# Nanobody substitutions against an AAA family ATPase

The target was an AAA family ATPase, or possibly one domain of it.

Target sequence: MIIEEVSPGQKALYELATNANGEPELTISVNDQSITVNLAEKEQDVEVLVDISLGEGGTLIEGIGKWYVATIIIPPRTYHMVDTGQVNENGEPIMVPEADHVNPDNIKLCLWGLPEATVPTEGGSL

Starting nanobody, numbered sequentially along the chain: EVQLVESGGGLVQAGGSLRLSCVASGITIGTHIMAWYRQPPGNERDWVATIYRGKTDYADSVKGRFTVSRDNAKNTLYLQMNSLEPEDTATYYCWDINNSIWGQGTLVTVSS

The two are predicted to dock like this:
């Protein structure tokens, strides 16, 4: 996983783990709040950006809010070719595409600077 | 291939204004996290401004004087720099955070 710091200041905590299905999950934490994102569920055939923000009253949310905390950039899904075990009329193997598993090494986590006063009950001002 | 090309730098007197441009190819800048950085002579690159989904953030040293914007039709990022000070002298770079790509830079020199 590639980490990029977007702006200066203290950053959210993060943890990359694997769930029971073997899928990578990324947890973003600010104080006593956290959000867990299943990267395999978010992946599409196009680049996907998952925003984590502080909303009204300092609540950690997934989406656009008053203050960006983190942005997870998931690259487009990739495919490999799989032999069907069948042949065409020319005796050539019939191949089909199969989606690759999400590779956590290709995920970019962008971390924004948190509000200077990041105590649990205080919201940042822009 | 992704390319970023900055322009608009030059020599300007203190109190003057400049508009920098960053023309992008191989990406659509409207969907990316885009930033301006500057490198003063003999120093490291410093963050200047970031634009993402129409939200903008600025370093304290430039807030109120600089404005980041973009024109999605021209695939171009802008930095409007007003009330320039000698301390603003630097090479200015645009940065596509999504691809970790930097432009070549454009030099701004502010004379007293």
């Amino acid at each position: 996983m590639i980490i990029e710091e977007v702006s200066p200041g203290q950053k959210a905590l993060y943890e990359l783990a694997t769930n029971a299905n073997g899928e990578p999950e990324l947890t973003i934490s600010v104080n006593d709040q956290s959000i867990t994102v299943n990267l395999a569920e978010k992946e599409q055939d196009v680049e996907v950006l998952v925003d984590i923000s502080l909303g009204e009253g300092g609540t950690l949310i997934e989406g656009i809010g008053k203050w960006y905390v983190a942005t997870i950039i998931i690259p487009p899904r990739t495919y490999h070719m799989v032999d069907t075990g069948q042949v065409n009329e020319n005796g050539e193997p019939i191949m089909v595409p199969e989606a690759d598993h999400v590779n956590p090494d290709n995920i970019k986590l962008c971390l924004w600077g948190l509000p200077e006063a990041t105590v649990p009950t205080e919201g940042g001002s822009l | 291939e992704v390319q970023l090309v900055e322009s608009g730098g030059g020599l300007v007197q203190a109190g003057g204004s400049l508009r920098l441009s960053c023309v992008a190819s191989g990406i659509t800048i409207g969907t990316h996290i885009m930033a301006w950085y500057r490198q003063p002579p003999g120093n490291e690159r410093d963050w200047v401004a970031t634009i993402y989904r129409g939200k903008t953030d600025y370093a304290d040293s430039v807030k109120g004087r600089f404005t980041v914007s973009r024109d999605n039709a021209k695939n171009t990022l802008y930095l409007q720099m007003n009330s320039l000070e000698p301390e603003d002298t630097a090479t200015y770079y645009c940065w596509d955070i999504n691809n970790s790509i930097w432009g070549q830079g454009t030099l701004v020199t502010v004379s007293s």

All structures and effects on binding described here were computed rather than measured.

## Thr50Val and Asn98Val

The first candidate, Thr50Val in CDR2 with Asn98Val in CDR3, was strongly favored by the calculation. Val50 lay against target Val6 and Trp112, as threonine had. Val98 gave up a hydrogen bond to target Glu47 but kept the packing on Ile73 and the backbone hydrogen bond to Lys108. Binder Ile33 also reached target Val6, and binder Lys55 bonded to the backbone of target Lys66.

Both substitutions put nonpolar side chains beside hydrophobic surface, a plausible source of the gain, though their shares were not separated. This candidate became the reference.

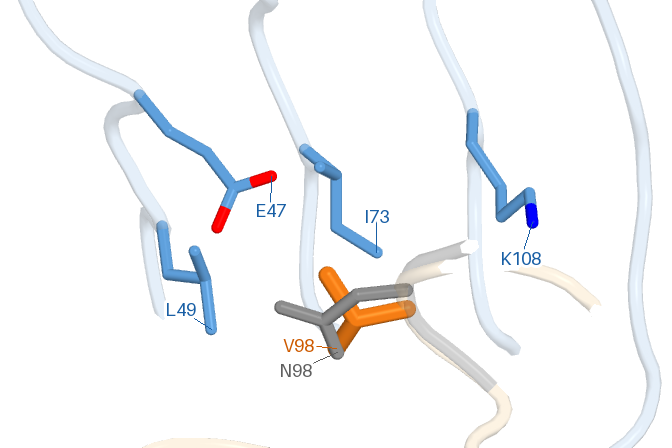
Asn98Val, with the old side chain in gray, the new one in orange, and target Glu47, Leu49, Ile73 and Lys108 in blue. Each close-up shows one of several predicted models, with close polar atoms joined by dashes; the description keeps to bonds found in a majority of the models.

## Val50Pro and Arg53Lys

Pairing Val50Pro with Arg53Lys in CDR2 was predicted to be deleterious. Pro50 still touched target Val6 but no longer Trp112. Lys53 preserved the salt bridge to target Asp51 and the contact with Ile64, while losing Tyr68. Reduced contact with these aromatic rings may have been the cost, and the reference stood.

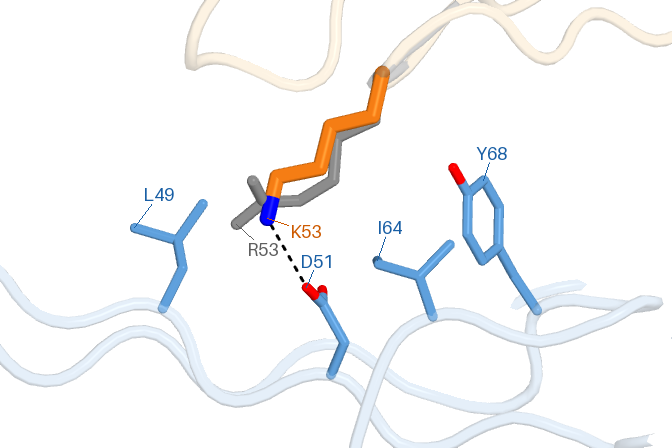
Arg53Lys beside target Leu49, Asp51, Ile64 and Tyr68.

## Tyr52Met and Trp95Lys

The calculation strongly disfavored Tyr52Met in CDR2 combined with Trp95Lys in CDR3. Tyr52 had spanned target Leu49, Asp51, Tyr68, Thr71 and Trp112 and hydrogen-bonded to Asp51. Methionine, lacking both ring and hydroxyl, reached only Tyr68 and Trp112. Binder Ile33 traded target Val6 and Cys110 for Leu49, and framework Trp47 lost its bond to the target Val6 backbone. A new salt bridge from Lys95 to target Glu4 evidently did not compensate, and neither substitution was kept.

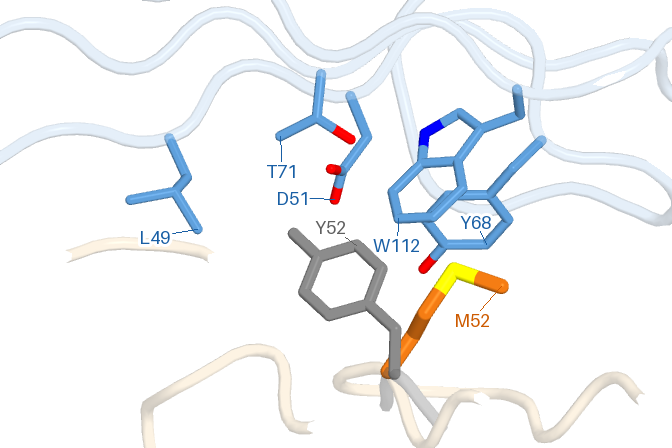
Tyr52Met among target Leu49, Asp51, Tyr68, Thr71 and Trp112.

## Ile97Leu and Asn99Phe

Ile97Leu with Asn99Phe, both in CDR3, was predicted to be highly deleterious. Leu97 held its backbone bond to target Lys108 but packed on Cys110 instead of Val6, and Phe99, like the asparagine, only grazed the target. Binder Val98 lost its backbone bond to Lys108, while target Val6 exchanged binder Ile33 for Trp47. The loop may have shifted unfavorably, and the pair was dropped.

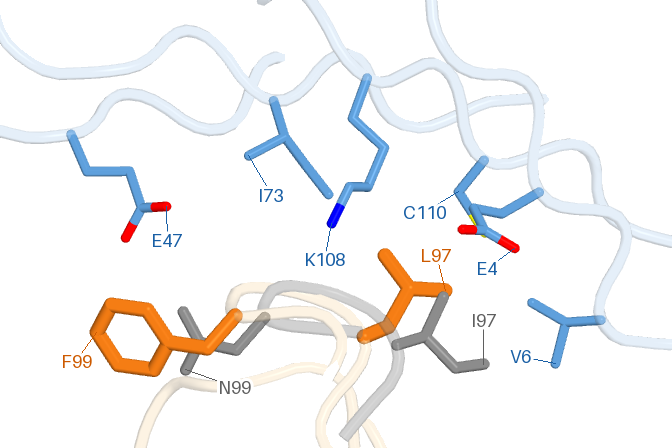
Ile97Leu and Asn99Phe with target Glu4, Val6, Glu47, Ile73, Lys108 and Cys110.

## Trp95Leu and Ile97Leu

Ile97Leu returned alongside Trp95Leu, and this candidate was favored by the calculation. Leu97 retained isoleucine's packing on target Val6 and its backbone bond to Lys108. Leu95 made no lasting contact, whereas tryptophan had rested on target Glu4. The contacts did not explain the gain, but leucine was evidently acceptable at 97, which cast suspicion on Phe99 in the preceding candidate. Both leucines entered the reference.

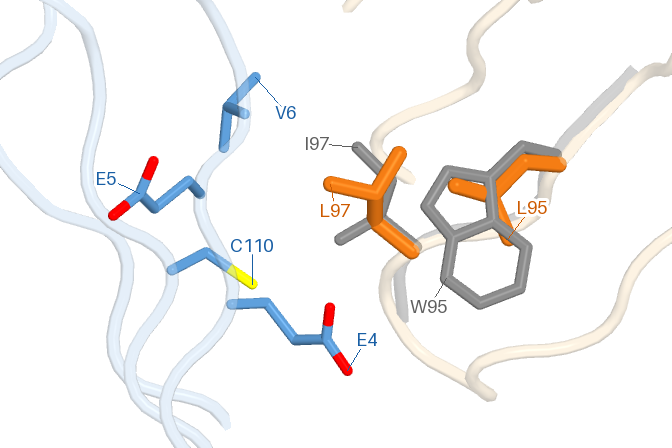
Trp95Leu and Ile97Leu near target Glu4, Glu5, Val6 and Cys110.

## Ile33Lys

On its own, Ile33Lys in CDR1 was strongly disfavored by the calculation. Isoleucine had nestled against target Val6, Thr71, Cys110 and Trp112, but with lysine the complex could not be modelled reliably. Placing a charge in this largely nonpolar patch was probably costly, and Ile33 stayed.

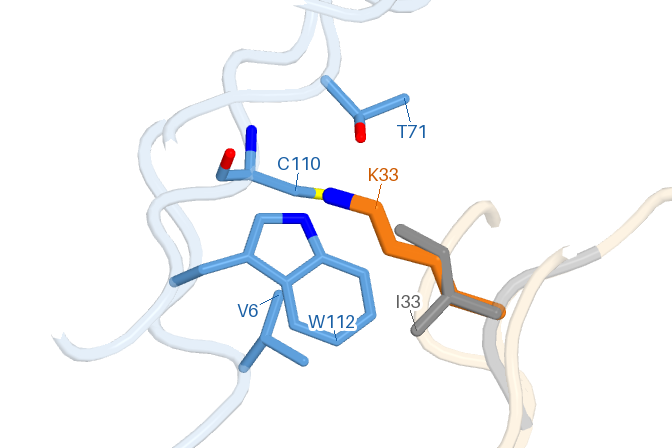
Ile33Lys laid onto the earlier design's pose, with target Val6, Thr71, Cys110 and Trp112.

## Ile33Leu and Tyr52Phe

A large deleterious effect was predicted for Ile33Leu with Tyr52Phe, and no dependable binding geometry emerged. Phenylalanine lacks the hydroxyl suited to bonding with target Asp51, while leucine branches differently from the isoleucine that had fitted against target Cys110 and Trp112. Either conservative change might have been responsible, and neither was adopted.

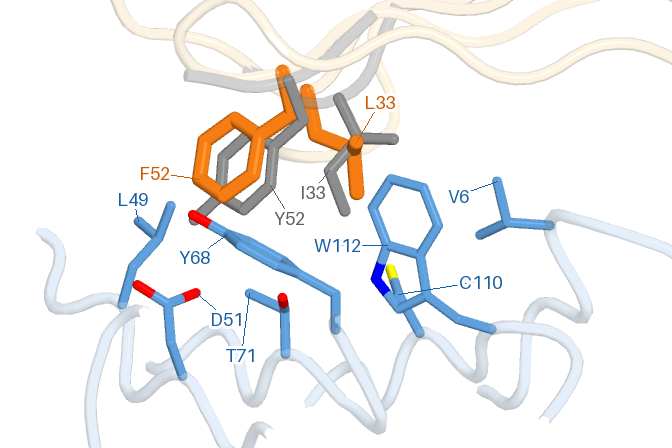
Ile33Leu and Tyr52Phe with target Val6, Leu49, Asp51, Tyr68, Thr71, Cys110 and Trp112.

## Tyr52Met and Val98Ile

Combining Tyr52Met with Val98Ile was also strongly disfavored, leaving the reference in place. The binder's placement was too uncertain to read new contacts. Methionine had earlier covered less of the target than tyrosine and missed Asp51, but the larger side chain at 98, beside target Ile73, could have contributed too.

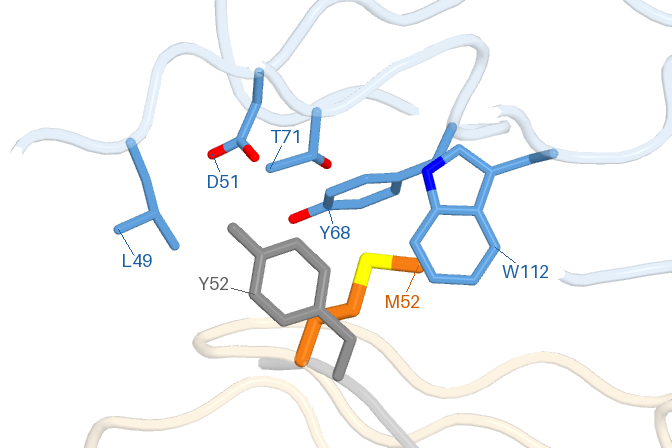
Tyr52Met shown with target Leu49, Asp51, Tyr68, Thr71 and Trp112.

## Lys55Glu

The CDR2 charge reversal Lys55Glu was predicted to be deleterious and was set aside. Lysine had hydrogen-bonded to the backbone of target Gly65 and Lys66 while leaning on Tyr68. Glutamate kept only the Tyr68 contact. A carboxylate cannot donate hydrogen bonds to backbone carbonyls, and here it gained nothing in exchange, which likely explained the decline.

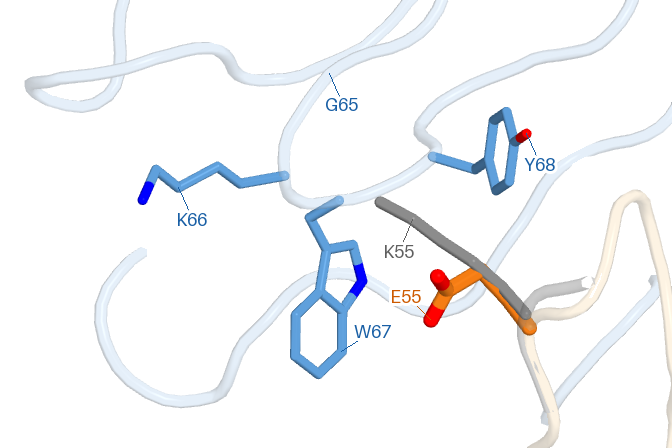
Lys55Glu next to target Gly65, Lys66, Trp67 and Tyr68.

## Lys55Glu and Ser100Thr

The calculation likewise disfavored Lys55Glu together with Ser100Thr in CDR3. Glu55 again lost the bonds to the target backbone, whereas Thr100 reproduced serine's hydrogen bonds to target Glu4 and Lys108. The result resembled that of Lys55Glu alone, suggesting that threonine changed little. The reference was retained.

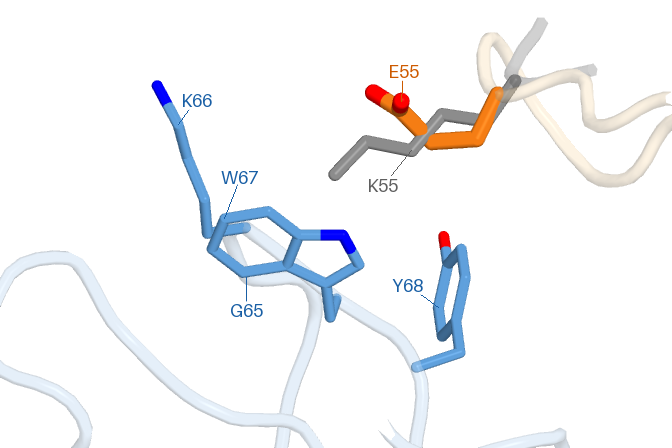
Lys55Glu with the target stretch from Gly65 to Tyr68.

## Lys55Gln and Ser100Asp

Lys55Gln with Ser100Asp was predicted to be roughly neutral. Glutamine, whose amide can donate hydrogen bonds, kept the link to the target Gly65 backbone and the packing on Tyr68, though not the bond to Lys66. Asp100 lost serine's hydrogen bonds and sat near the like-charged target Glu4. The contacts did not show why this cost so little, and the candidate did not replace the reference.

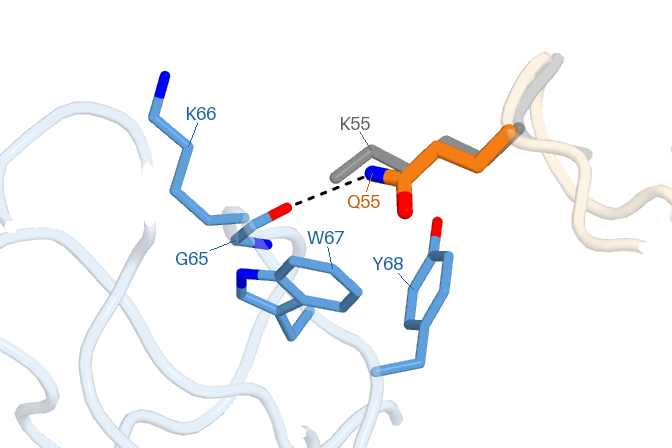
Lys55Gln beside target Gly65, Lys66, Trp67 and Tyr68.

## Val98Ile and Asn99Ser

In CDR3, Val98Ile plus Asn99Ser was strongly disfavored by the calculation and went no further. Ile98 kept valine's contacts with target Ile73 and Lys108 and added Leu49, while Ser99 remained marginal to the interface. Binder His32, however, lost its hydrogen bond to target Glu47. Extra bulk at 98 may have disturbed that neighbor, although an effect of Ser99 on loop shape was also possible.

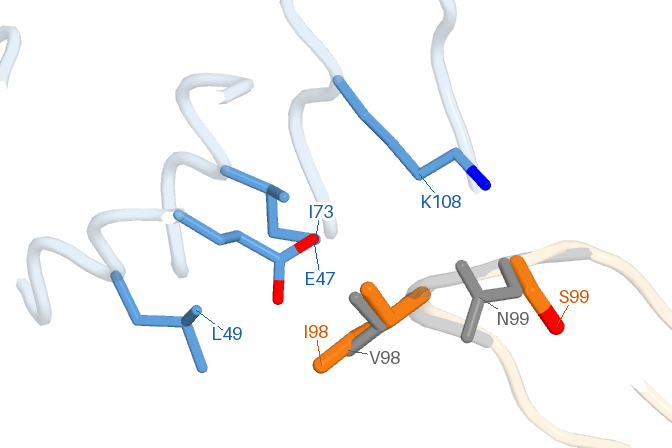
Val98Ile and Asn99Ser near target Glu47, Leu49, Ile73 and Lys108.

## Lys55Phe

The single substitution Lys55Phe was predicted to be beneficial. Phenylalanine surrendered the hydrogen bonds to the target backbone at Gly65 and Lys66, but extended the packing from Tyr68 to Trp67 and Trp112. Unlike glutamate, it appeared to repay the lost bonds by settling into an aromatic cluster. This candidate became the reference.

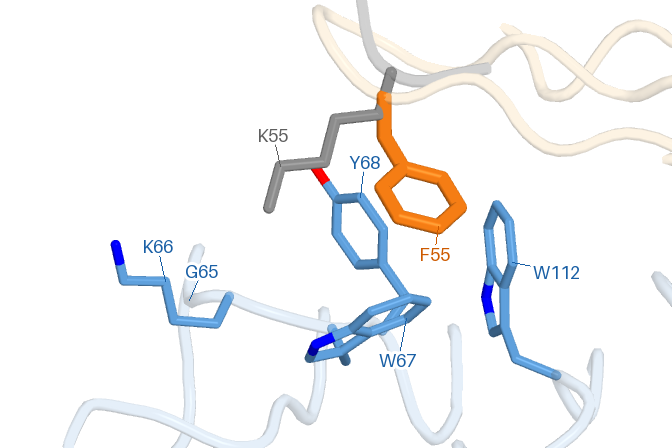
Lys55Phe with target Gly65, Lys66, Trp67, Tyr68 and Trp112.

## Ile33Val and Tyr52Ser

The calculation strongly disfavored Ile33Val with Tyr52Ser and gave no trustworthy arrangement of the complex. Both substitutions shrank side chains that had packed on target Thr71 and Trp112. Serine kept a hydroxyl, but was probably too short to reach target Asp51 or fill the space left by the ring. The reference was unchanged.

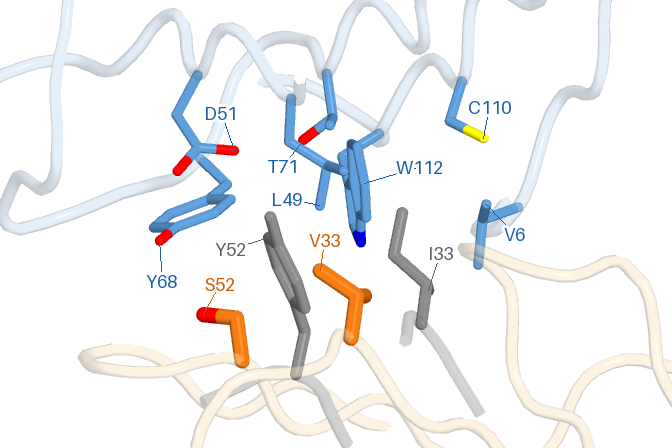
Ile33Val and Tyr52Ser with target Val6, Leu49, Asp51, Tyr68, Thr71, Cys110 and Trp112.

## Ser100Lys

Ser100Lys alone was predicted to be highly deleterious. Lysine packed on target Glu4 and formed a salt bridge with it, but serine's hydrogen bonds to Glu4 and Lys108 disappeared, as did the backbone bond from binder Leu97 to target Lys108. A long, positive side chain near Lys108 may have unsettled the loop, so Ser100 was kept.

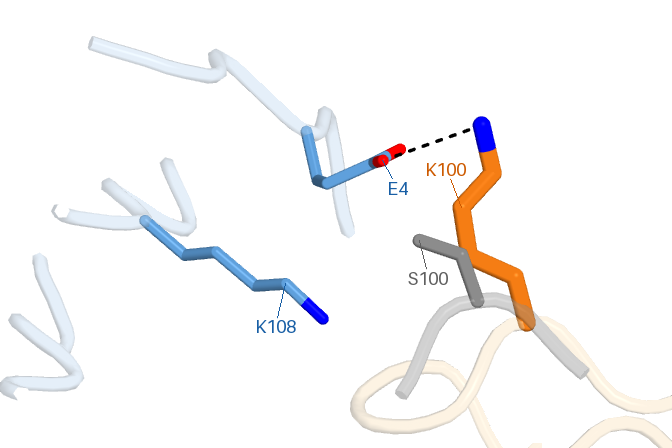
Ser100Lys with target Glu4 and Lys108.

## Leu97Gln and Ser100Glu

Leu97Gln coupled with Ser100Glu was strongly disfavored, and the model could not place the binder with confidence. Glutamine introduced polarity where leucine had met target Val6, and glutamate put a long acidic side chain where serine had bonded to target Glu4. Either could have hurt, and both were discarded.

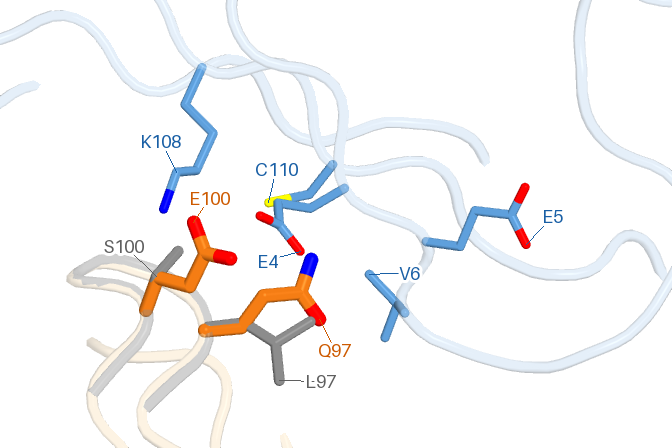
Leu97Gln and Ser100Glu laid onto the earlier design's pose, with target Glu4, Glu5, Val6, Lys108 and Cys110.

## Tyr52Leu and Arg53Lys

For Tyr52Leu with Arg53Lys, the predicted effect was severely deleterious, again without a reliable complex. Both original residues had engaged target Asp51. Lysine had preserved the salt bridge in an earlier candidate, but leucine could supply neither tyrosine's hydrogen bond nor its broad ring, making it the likelier cause. The reference stood.

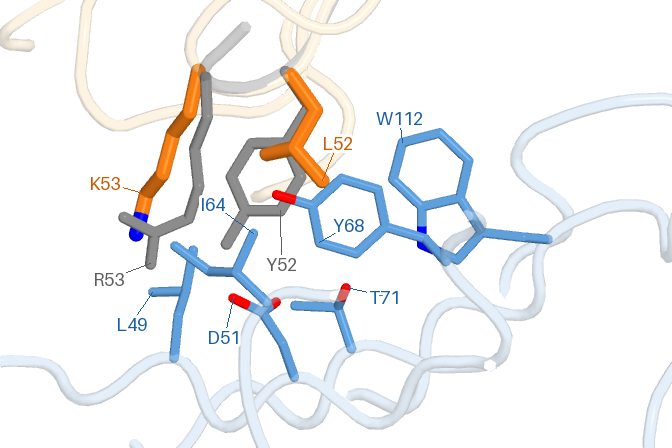
Tyr52Leu and Arg53Lys laid onto the earlier design's pose, with target Leu49, Asp51, Ile64, Tyr68, Thr71 and Trp112.

## His32Ile and Val50Thr

His32Ile in CDR1, together with the reversion Val50Thr, was strongly disfavored by the calculation and was not kept. Ile32 lost histidine's hydrogen bond to target Glu47 and found no stable partner. Thr50 still touched target Val6 and Trp112, but returned a hydroxyl to nonpolar surroundings, so both changes may have mattered. Binder Leu97 picked up target Cys110, and binder Ser100 lost its bond to target Glu4.

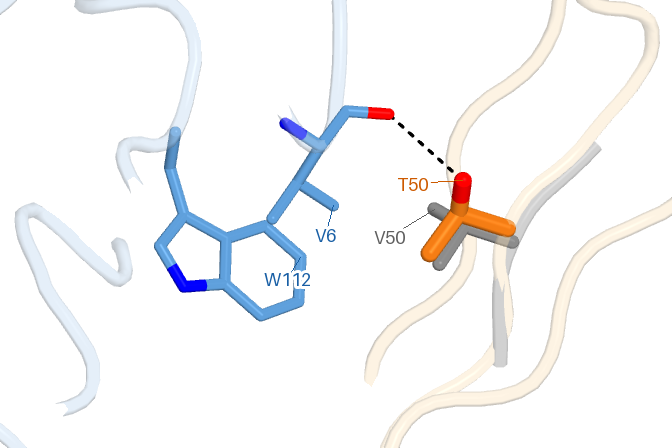
Val50Thr against target Val6 and Trp112.

## Phe55Leu and Ser100Met

Phe55Leu with Ser100Met was predicted to be highly deleterious, with no well-defined binding mode. Leucine removed the ring that had met target Trp67, Tyr68 and Trp112, and methionine removed the hydroxyl between target Glu4 and Lys108. Their effects could not be separated, and neither was carried forward.

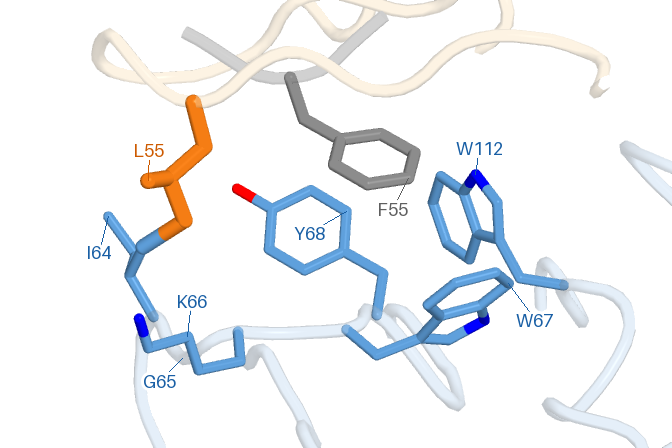
Phe55Leu with target Ile64, Gly65, Lys66, Trp67, Tyr68 and Trp112.

## The final design and what the target wants

The best design overall was the Lys55Phe candidate, which also carried Thr50Val, Trp95Leu, Ile97Leu and Asn98Val. The calculation strongly favored it over the starting nanobody and modelled its interface with confidence.

Final sequence: EVQLVESGGGLVQAGGSLRLSCVASGITIGTHIMAWYRQPPGNERDWVAVIYRGFTDYADSVKGRFTVSRDNAKNTLYLQMNSLEPEDTATYYCLDLVNSIWGQGTLVTVSS

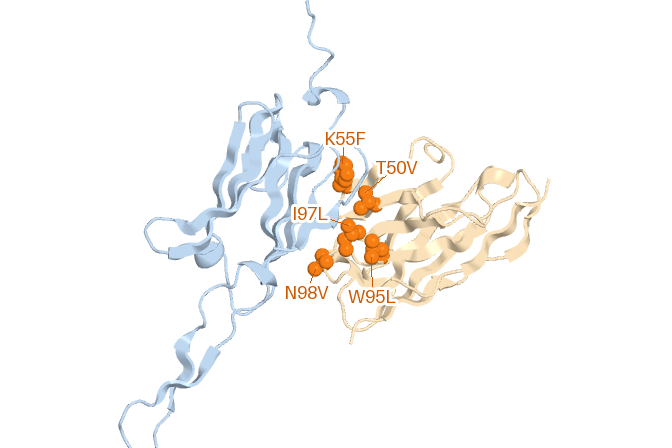
The whole final complex, with the target in pale blue, the binder in pale orange and the side chains that differ from the start as orange spheres.

The predictions favored a closely fitted nonpolar center around target Val6 and Trp112, supplied by binder Ile33 and Val50 and flanked by Trp47 on target Ser7 and Pro8. In CDR2, they favored Tyr52 and Arg53 engaging target Asp51, and an aromatic ring at 55 against target Trp67, Tyr68 and Trp112. Every candidate that altered Ile33 or Tyr52 was strongly disfavored, although only Ile33Lys was tested alone.

In CDR3, the preferred arrangement had aliphatic Leu97 and Val98 on target Val6 and Ile73, with their backbones bonded to target Lys108. A small polar side chain suited binder position 100, and position 95 needed no direct contact. Binder His32 also appeared worth keeping, since both candidates that lost its bond to target Glu47 were strongly disfavored.

The predictions argued against lysine at binder positions 33 and 100 and glutamate at 55, and less directly against extra bulk at 98 or changes at 99. New salt bridges to target Glu4 brought no predicted gain when established packing or backbone hydrogen bonds were lost alongside them.